# Reading an antibody interface on an mRNA interferase

## The two sequences and the site

The target is an mRNA interferase from Bacillaceae, possibly one domain of it: MNVNKGDVYLADLGKGIESEQGGIRPVVIVSNHINNCYSPTVTIVPVTGQITEAKLPTHVELGFLINQERKSVVLVEQIKTISKKRLLQFITSLDSKLIDEIDDSISIQMQLVDF

The starting binder is an antibody Fv, heavy chain (H:) and light chain (L:): VH: QVQLQQSDAELVKPGASVKISCKASGYTFTRHYMHWAKQKPEQGLEWIGYINTRSLRTKYNEKFKGKATLTADKSSSTAYMQLNSLTSEDSAVYFCKRGPPGHWGQGTTLTVSS VL: DIQMTQSPASLSVSVGETVTITCRASENILNQLAWYQQKQGKSPQLLVYAASNLGDGVPSRFSGSGSGTQYSLKINSLQSEDFGSYYCQHYLMPTITFGGGTRLEIK

Predicted complex (target, then binder):
């Protein structure tokens, strides 16, 4: 399975607890090239069409890119590692601008830079 | 102690360009965004944009797209703002400001005069 | 963009009084709010960040409070050096908005 940073896959995240994003949903691959080539796992950030919690600085808006009927948001604060076997279907690849925005949000999540 | 030292006041003609510098000291330059703001006499503060000093990516207030260009030099811990196609409406004091906890430069007065 | 409504626009008070300035955001800004003091002809200086954290070297008579959409700056026992302009600013990424300012004058 060829997996690249910035790819969006439908994935089975399993059952979440409370606000954890679970179930079958889109995810963005954020792991580096070496990981994507050689590891049985990938690092992902989940996508949702519905925000029930307060908006966070780590939310990245995708607009209608994933779903033409519903705006989508990447929840970078819910970054996690999953098995490649949880990836079900390739959806699309994000452009470099969106990948850069997600990278900046990961930096904020990890406090590598203060806004 | 944190310091942001801005370049000296500028007097320029309409249509020219100017580049304002903001030299940072007393902290790790790449660990804080650098923001820029405009203040006309007797007016409030207006956000221009920011630069991520780690990645060098920028974002601008829509009002200033095409007017302002933000850059940074990590090796000298200096941020820059270039203002293009100057008019009298660009006459103001311009500030650089670090991300939290926020410190401000002393300001650079720009006068655009025919 | 998130709008910031700062009040009052101006305030005339005497030394020793207690002052409260407010900012209202159009959306929840998650305490990503700063307060600045600006004296005539000078750059703004940090008073409070993250809604309630006092900046280094800021006198304890200043305090910030609030959450969600409503925030306040309080100045206890006003001193003569406290007169000037005050601004709030939200910094909830990816945008920044300043409040309109409050001019604090001697009565």
């Amino acid at each position: 399975m060829n997996v690249n940073k910035g790819d969006v896959y439908l994935a089975d995240l399993g059952k979440g607890i409370e606000s954890e994003q679970g179930g079958i949903r889109p995810v963005v691959i954020v792991s580096n090239h070496i990981n994507n080539c050689y590891s049985p796992t990938v690092t992902i950030v989940p996508v949702t069409g519905q925000i029930t919690e307060a908006k966070l600085p780590t939310h990245v808006e995708l607009g209608f890119l994933i779903n033409q009927e519903r705006k989508s948001v990447v929840l970078v604060e819910q970054i996690k590692t999953i098995s490649k076997k949880r990836l079900l279907q390739f959806i699309t690849s994000l452009d470099s601008k969106l990948i850069d925005e997600i990278d900046d949000s990961i930096s904020i999540q990890m406090q590598l830079v203060d806004f | 102690q944190v310091q942001l030292q801005q370049s000296d006041a500028e007097l320029v003609k309409p249509g020219a360009s100017v580049k304002i510098s903001c030299k940072a000291s007393g902290y790790t330059f790449t660990r804080h965004y650098m923001h820029w703001a405009k203040q006309k006499p007797e007016q409030g503060l207006e956000w221009i944009g920011y630069i991520n000093t780690r990645s060098l990516r920028t974002k601008y207030n829509e009002k200033f797209k095409g007017k302002a260009t933000l850059t940074a030099d990590k090796s000298s811990s200096t941020a820059y703002m270039q203002l293009n196609s100057l008019t009298s409406e660009d006459s103001a004091v311009y500030f650089c400001k670090r991300g939290p906890p926020g410190h401000w430069g002393q300001g650079t007065t720009l006068t655009v005069s025919s | 963009d998130i709008q910031m409504t700062q009040s009052p626009a101006s305030l005339s008070v005497s030394v020793g009084e207690t002052v409260t300035i407010t900012c209202r955001a159009s959306e929840n800004i998650l305490n990503q709010l700063a307060w600045y003091q600006q004296k005539q002809g000078k750059s703004p200086q940090l008073l409070v960040y993250a809604a309630s954290n006092l900046g280094d070297g800021v006198p304890s008579r200043f305090s910030g409070s609030g959450s969600g959409t409503q925030y306040s700056l309080k100045i206890n026992s006003l001193q003569s050096e406290d007169f000037g302009s005050y601004y709030c600013q939200h910094y909830l990424m990816p945008t920044i908005t300043f409040g309109g300012g409050t001019r604090l004058e001697i009565k």

Binder residues carry the prefix H: or L:, and target residues are called the target's. Numbering runs sequentially along each chain.

The site has three parts: a loop from Glu53 to Pro57, an acidic helical stretch with Asp100, Glu101, Asp103, Asp104, Ser107 and Ile108, and the tail from Gln111 to Phe115. Many of the binder's contacts gather on the target's Phe115.

Structures and binding effects here are all computed, not measured: a structure prediction model scores each interface, and whether any design binds is unknown. Each mutant is compared with the incumbent, the best design so far.

## Around the target's Phe115

What happens when H:His35Asp is combined with L:Thr95Phe and L:Ile96Phe? The mutant ranks far lower in the computation, and the incumbent stays. H:His35 hydrogen-bonds to the backbone of the target's Phe115 and rests against it; L:Ile96 also lies on that ring, while L:Thr95 only grazes it. The model finds no reliable placement for the replacements, and with three substitutions together none can be singled out.

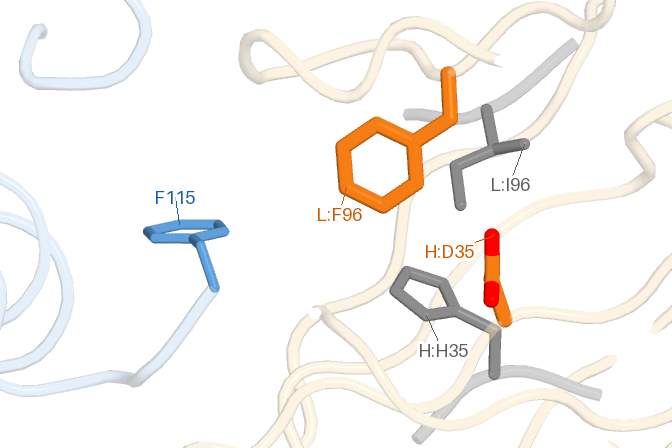
H:His35Asp and L:Ile96Phe, old side chains in gray and new ones in orange, with the target's Phe115 in blue. Dashes in these pictures mark polar contacts in a single prediction; the discussion ignores those that don't recur across predictions.

And H:His35Leu alone? Predicted affinity falls sharply, so histidine stays. Leucine is similar in bulk but cannot form a side-chain hydrogen bond. Losing the bond to Phe115's backbone is a likely reason, though the mutant has no trustworthy pose to confirm it.

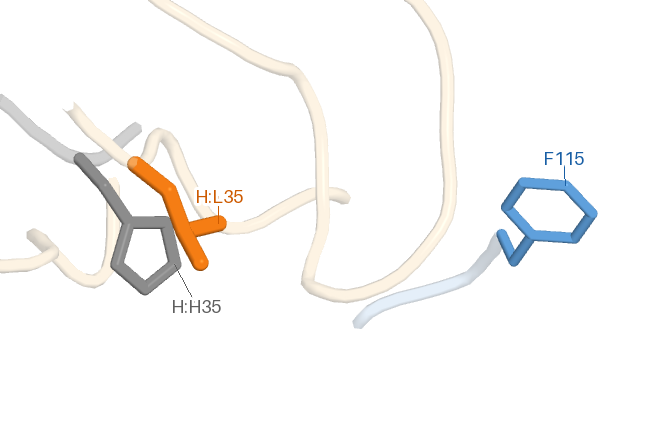
H:His35Leu beside the target's Phe115.

## The acidic helix and the Glu53–Pro57 loop

How does H:Arg57Val fare? It is expected to be a weaker binder, and the incumbent is kept. H:Arg57 forms salt bridges with the target's Asp100 and Asp104. Valine has no charge to offer these acids, which probably accounts for the drop; its own position is not confidently predicted.

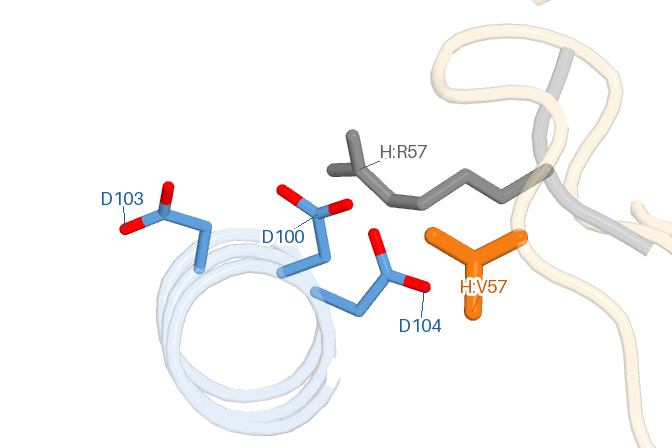
H:Arg57Val beside the target's Asp100, Asp103 and Asp104.

What of H:Arg54Asn, H:Gly99Pro and L:Leu30Arg together? Computed binding goes down, and none is carried forward. Before the change, H:Arg54 hydrogen-bonds to the target's Ser107, H:Gly99 skims Asp114 and Phe115, and L:Leu30 sits against Leu56. The new residues cannot be placed with confidence, so the loss belongs to the group.

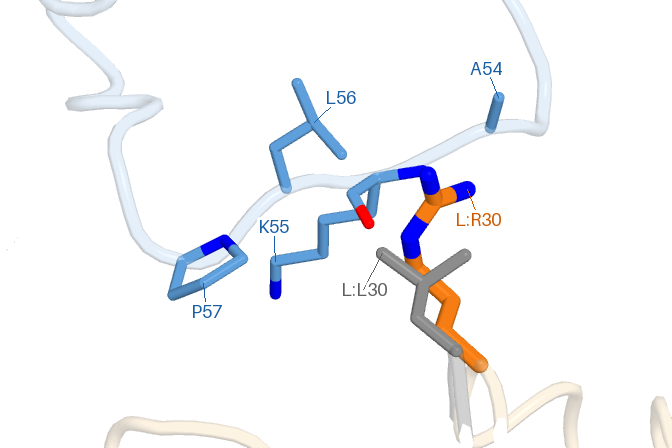
L:Leu30Arg beside the target's Ala54, Lys55, Leu56 and Pro57.

Does L:Leu30Tyr do its work alongside L:Asn28Gly and H:Gly99Gln? This mutant also ranks lower by prediction, and the incumbent stands. L:Leu30 covers the target's Leu56, whereas L:Asn28 has only a slight contact with Ala54, and H:Gly99 little more with the tail. Without a dependable pose, the contacts do not say which substitution costs the most.

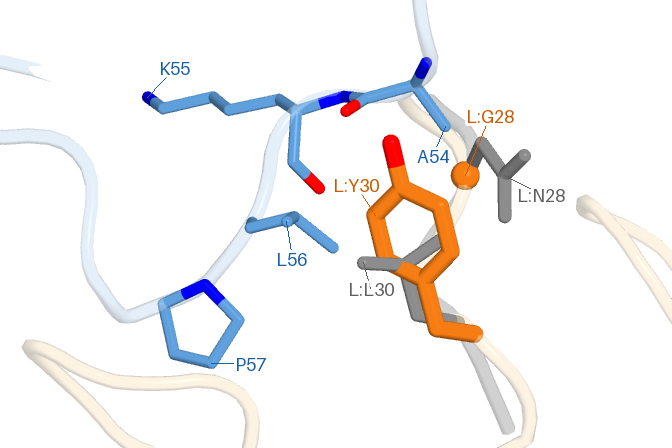
L:Leu30Tyr and L:Asn28Gly, laid onto the earlier design's pose, beside the target's Ala54, Lys55, Leu56 and Pro57.

## The first two heavy-chain loops

What does H:Tyr33Gly do? It is predicted to impair binding severely, and tyrosine remains. The ring of H:Tyr33 lies against the target's Val113 and Phe115, while its backbone hydrogen-bonds with Asp114. Glycine has no side chain to cover those nonpolar residues, a likely cause of the loss, although the mutant's pose is unreliable.

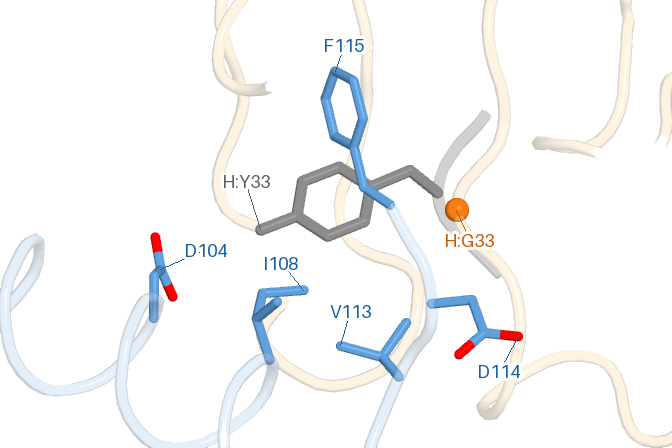
H:Tyr33Gly beside the target's Asp104, Ile108, Val113, Asp114 and Phe115.

How do H:Arg31Phe, H:Tyr50Asp and H:Ser55Leu perform together? Predicted affinity falls by a wide margin, so all three are dropped. H:Arg31 holds Asp114 through a backbone-to-backbone hydrogen bond, H:Tyr50 stacks its bulk on Phe115, and H:Ser55 just reaches Asp104. Aspartate at H:50 would swap an aromatic surface for a charge, but the data cannot separate its effect from the others.

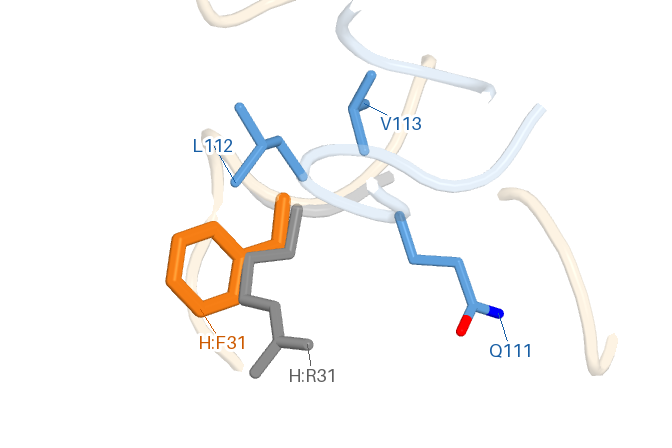
H:Arg31Phe, laid onto the earlier design's pose, beside the target's Gln111, Leu112 and Val113.

## Where the third loops meet the tail

What if three arginines come in at once, as H:Pro100Arg, L:Tyr91Arg and L:Met93Arg? The mutant is expected to be a stronger binder, and it becomes the new incumbent. H:Pro100 and L:Met93 had rested on the target's Phe115, with L:Met93 also touching Ile108; L:Tyr91 had made little contact. Now H:Arg100 forms a backbone-to-backbone hydrogen bond with Phe115, L:Arg91 bonds to that residue's backbone through its side chain, and L:Arg93 reaches Ser105 and the backbone of Pro57. H:Arg54 loses its bond to Ser107. Positive charge plausibly suits this acidic site, but the gain is shared among three substitutions.

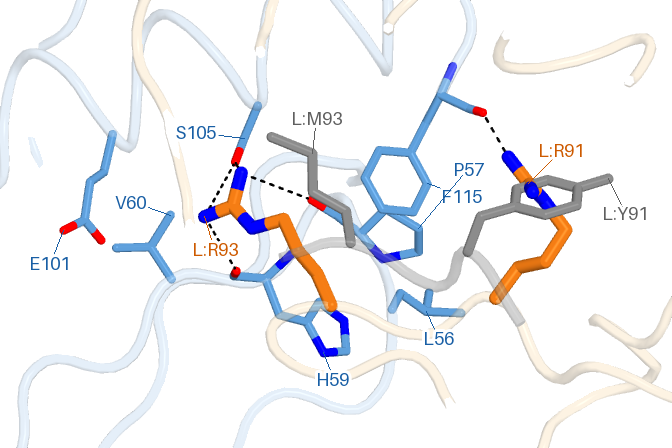
L:Met93Arg and L:Tyr91Arg beside the target's Leu56, Pro57, His59, Val60, Glu101, Ser105 and Phe115.

Can H:Thr30Phe, H:Gly99Ser and L:Leu92His add to that? Computed binding goes down a great deal, and the three-arginine incumbent is kept. H:Thr30 and H:Gly99 make only marginal contacts with the tail, while L:Leu92 covers the target's Leu56. Histidine is more polar than leucine and may suit that nonpolar partner less well, but no confident structure or single mutant isolates the effect.

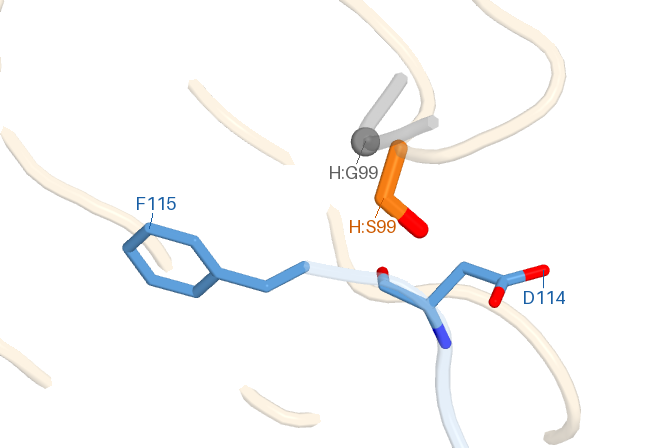
H:Gly99Ser, laid onto the earlier design's pose, beside the target's Asp114 and Phe115.

What follows from trimming a side chain with L:Ile96Ala? Predicted affinity rises, and this single substitution is carried forward. L:Ile96 had pressed on the target's Phe115; L:Ala96 has no lasting contact with the target. Instead, H:Arg100 and L:Pro94 now lie against Phe115, while H:His35 and H:Tyr50 no longer do, and H:Tyr33 leaves Ile108. The smaller residue may give its neighbors room to rearrange, though contacts are both won and lost and do not fully explain the gain.

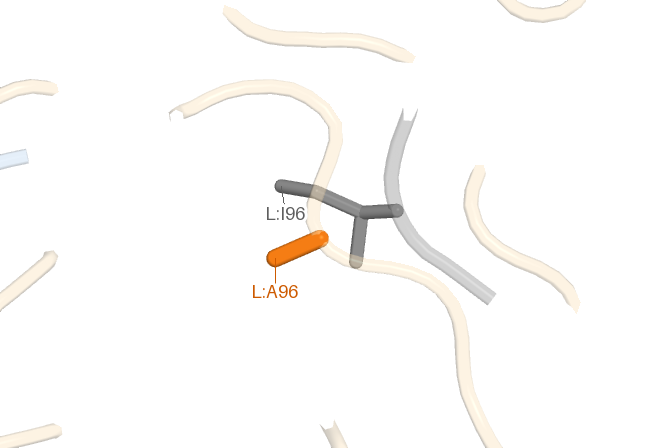
L:Ile96Ala, with the old binder laid onto the new pose; no target residue is close enough to be drawn.

## Heavy-chain arginines at the helix and tail

What does H:Arg54Asp do to the new incumbent? It ranks far lower in the computation, and arginine is retained. H:Arg54 hydrogen-bonds to the target's Ser107, next to an acidic stretch. Aspartate reverses the charge, so repulsion from the target's acids is a reasonable inference, even though the model gives no firm pose.

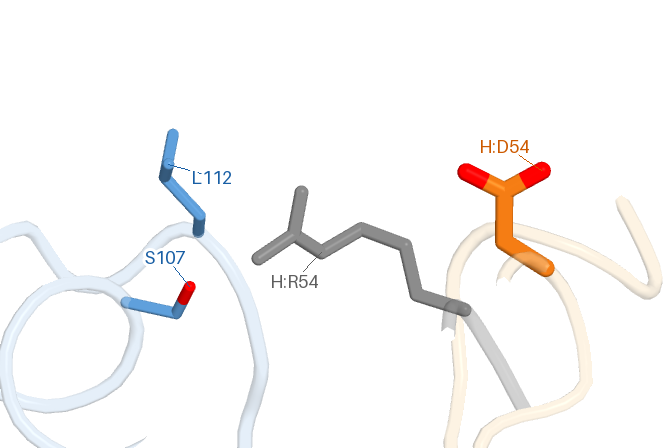
H:Arg54Asp, laid onto the earlier design's pose, beside the target's Ser107 and Leu112.

How does the tail respond to H:Arg31Lys, H:Gly99Ile and H:Arg100Ser? Computed binding is essentially unchanged, and the incumbent stays. H:Lys31 gives up the side-chain bond to Gln111's backbone but keeps the backbone bond with Asp114. H:Ile99 now covers Phe115, where H:Arg100 used to lie; H:Ser100 merely brushes Asp114. L:Arg91 also loses its bond to Phe115. Gains and losses may offset one another.

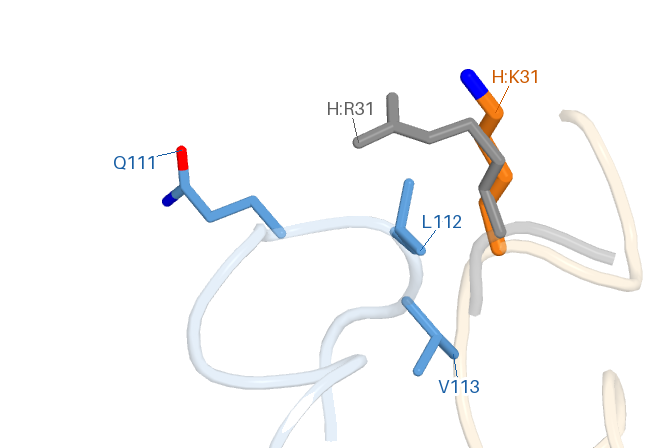
H:Arg31Lys beside the target's Gln111, Leu112 and Val113.

## The third light-chain loop

Would an aromatic ring serve better at L:93, as in L:Arg93Tyr? This mutant is expected to be a weaker binder, so arginine stays. L:Arg93 has only light contact with the target's Lys55, Pro57 and Phe115, whereas tyrosine rests firmly on Pro57, Ile108 and Phe115. H:His35 and H:Tyr50 return to Phe115, but H:Arg100 and L:Pro94 leave it. Losing a positive charge near the acidic helix may matter more than the added contact.

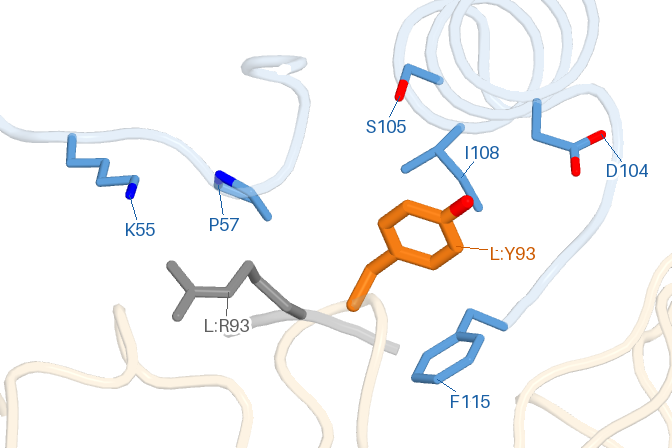
L:Arg93Tyr beside the target's Lys55, Pro57, Asp104, Ser105, Ile108 and Phe115.

What about L:Glu27Trp, L:Arg91Tyr and L:Pro94Met together? The mutant is predicted to impair binding strongly, and none is adopted. L:Trp27 touches Lys55 as slightly as L:Glu27 did. L:Tyr91 trades a hydrogen bond to Phe115's backbone for contact with its surface, and L:Met94 spreads over Pro57, Ile108 and Phe115. These contacts look ample, so they do not explain the fall.

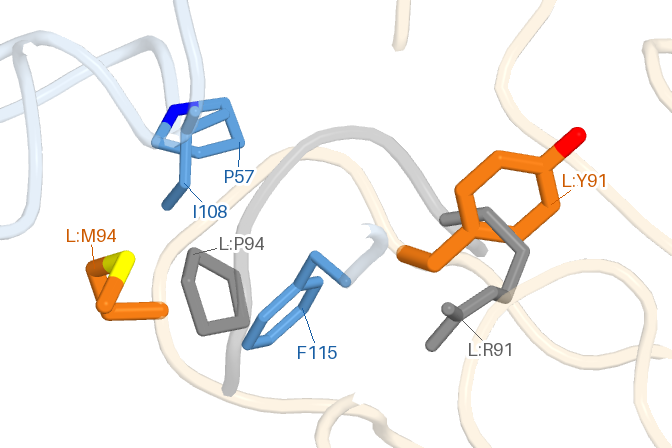
L:Pro94Met and L:Arg91Tyr, with the old binder laid onto the new pose, beside the target's Pro57, Ile108 and Phe115.

Do H:Ser55Lys, H:Lys59Asp and L:Leu92Trp help one another? Predicted affinity falls heavily, and the incumbent survives. H:Lys55 gains a salt bridge with the target's Asp104, and L:Trp92 settles over Lys55, Leu56 and Pro57. H:Lys59, however, had been near Glu101, and H:Asp59 makes no steady contact. A negative charge there may be unwelcome, but the trio cannot be untangled.

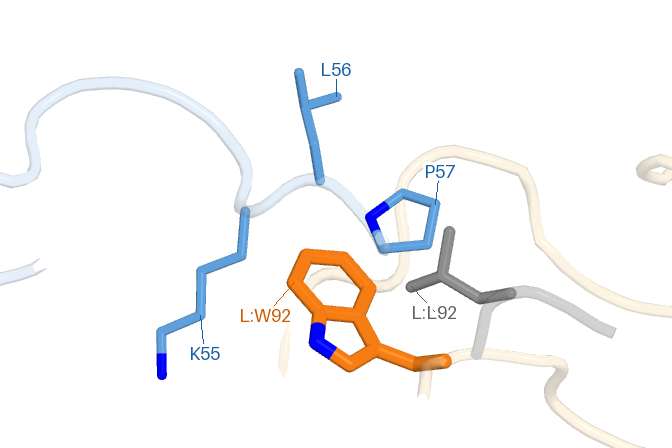
L:Leu92Trp beside the target's Lys55, Leu56 and Pro57.

## The tail again, from both chains

What happens with H:Tyr33Ala, H:Gly99Pro and L:Pro94Ala? Computed binding goes down steeply, and the incumbent holds. H:Ala33 keeps the backbone bond with Asp114 but loses the ring's cover over Val113 and Phe115. H:Pro99 gains contact with Asp114 and Phe115, while L:Ala94 hardly reaches the latter. The missing aromatic ring probably contributes, since H:Tyr33Gly alone is also predicted to be much weaker.

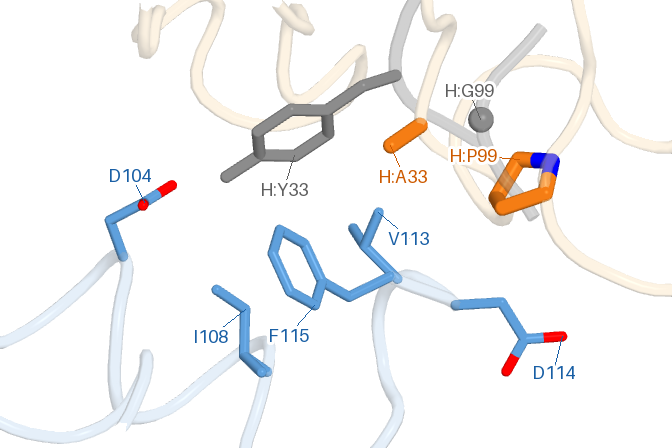
H:Tyr33Ala and H:Gly99Pro beside the target's Asp104, Ile108, Val113, Asp114 and Phe115.

Can H:Gly99Ser and H:Arg100Tyr accompany H:His35Leu? The mutant ranks far lower by prediction and is set aside. H:Ser99 gains hydrogen bonds to the backbones of Asp114 and Phe115, yet H:Leu35 has no steady contact and H:Tyr100 touches the tail only lightly. The lost histidine bond is a likely contributor, as H:His35Leu does comparable predicted harm alone.

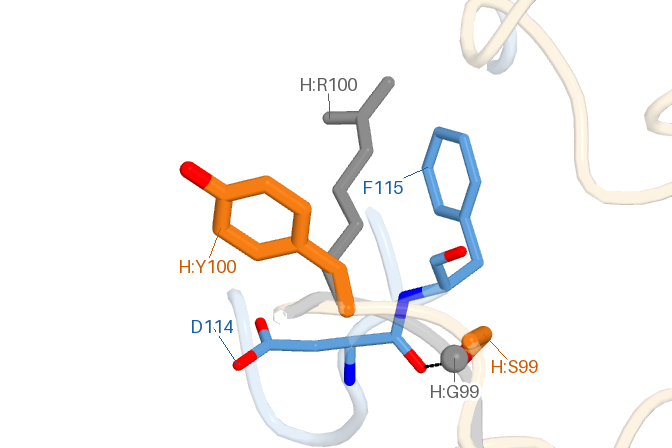
H:Arg100Tyr and H:Gly99Ser beside the target's Asp114 and Phe115.

Does a larger ring, L:Arg93Trp, change the answer at L:93? Predicted affinity falls here too, and arginine remains. Tryptophan touches Pro57, Asp104, Ser105, Ile108 and Phe115, far more than arginine does. As with tyrosine, H:Arg100 and L:Pro94 let go of Phe115. The lost positive charge is again a plausible reason.

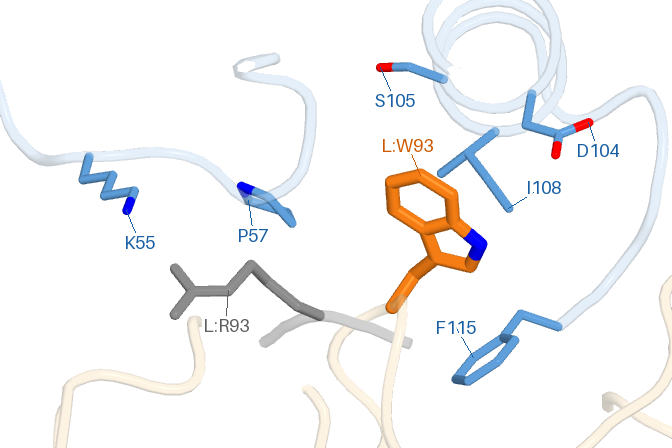
L:Arg93Trp beside the target's Lys55, Pro57, Asp104, Ser105, Ile108 and Phe115.

The overall best is therefore the incumbent carrying H:Pro100Arg, L:Tyr91Arg, L:Met93Arg and L:Ile96Ala. It ranks far above the start, with moderate confidence in its predicted interface: VH: QVQLQQSDAELVKPGASVKISCKASGYTFTRHYMHWAKQKPEQGLEWIGYINTRSLRTKYNEKFKGKATLTADKSSSTAYMQLNSLTSEDSAVYFCKRGRPGHWGQGTTLTVSS VL: DIQMTQSPASLSVSVGETVTITCRASENILNQLAWYQQKQGKSPQLLVYAASNLGDGVPSRFSGSGSGTQYSLKINSLQSEDFGSYYCQHRLRPTATFGGGTRLEIK

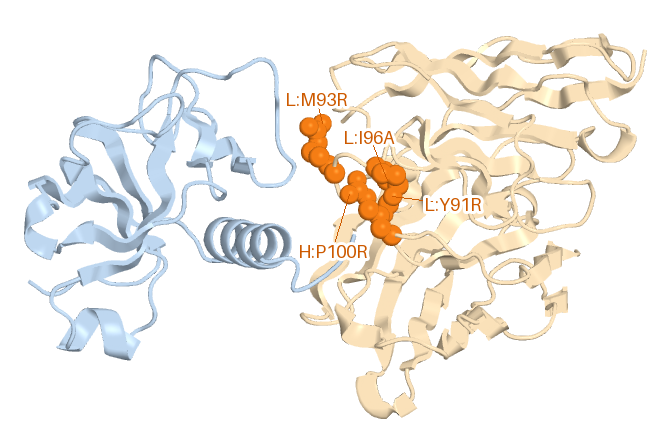
The whole final complex, target in pale blue and binder in pale orange, with side chains that differ from the start shown as orange spheres.

## What this target wants from a binder

The predictions favor a binder that grips the tail and answers the acidic helix with positive charge. At the tail, H:33 calls for a large aromatic side chain against Val113 and Phe115, and H:35 for histidine, which can hydrogen-bond to Phe115's backbone. Single substitutions support both.

At the helix, arginine is favored at H:57, facing Asp100 and Asp104, and at H:54, where aspartate alone is predicted to be very harmful. The H:54 bond to Ser107 itself seems less decisive, since it was absent when the three arginines raised predicted affinity.

In the light chain, arginine at L:93 is favored over tyrosine and tryptophan, although both rings make more contact. At L:96, alanine is favored over isoleucine. More contact is therefore not a dependable guide to a better prediction.

Other positions remain less certain. Arginines at H:100 and L:91 arrived together with L:Arg93, so their separate value is unknown, and serine at H:100 was tolerated in one combination. Replacements for leucine at L:30 and L:92, and for proline at L:94, appeared only in losing groups, so keeping the originals is the cautious choice. Glycine at H:99 is similar, except that isoleucine there belonged to the neutral group.

What to avoid, on these predictions, is negative charge facing the acidic helix, loss of the ring at H:33 or the histidine at H:35, and bulky aromatics in place of arginine at L:93.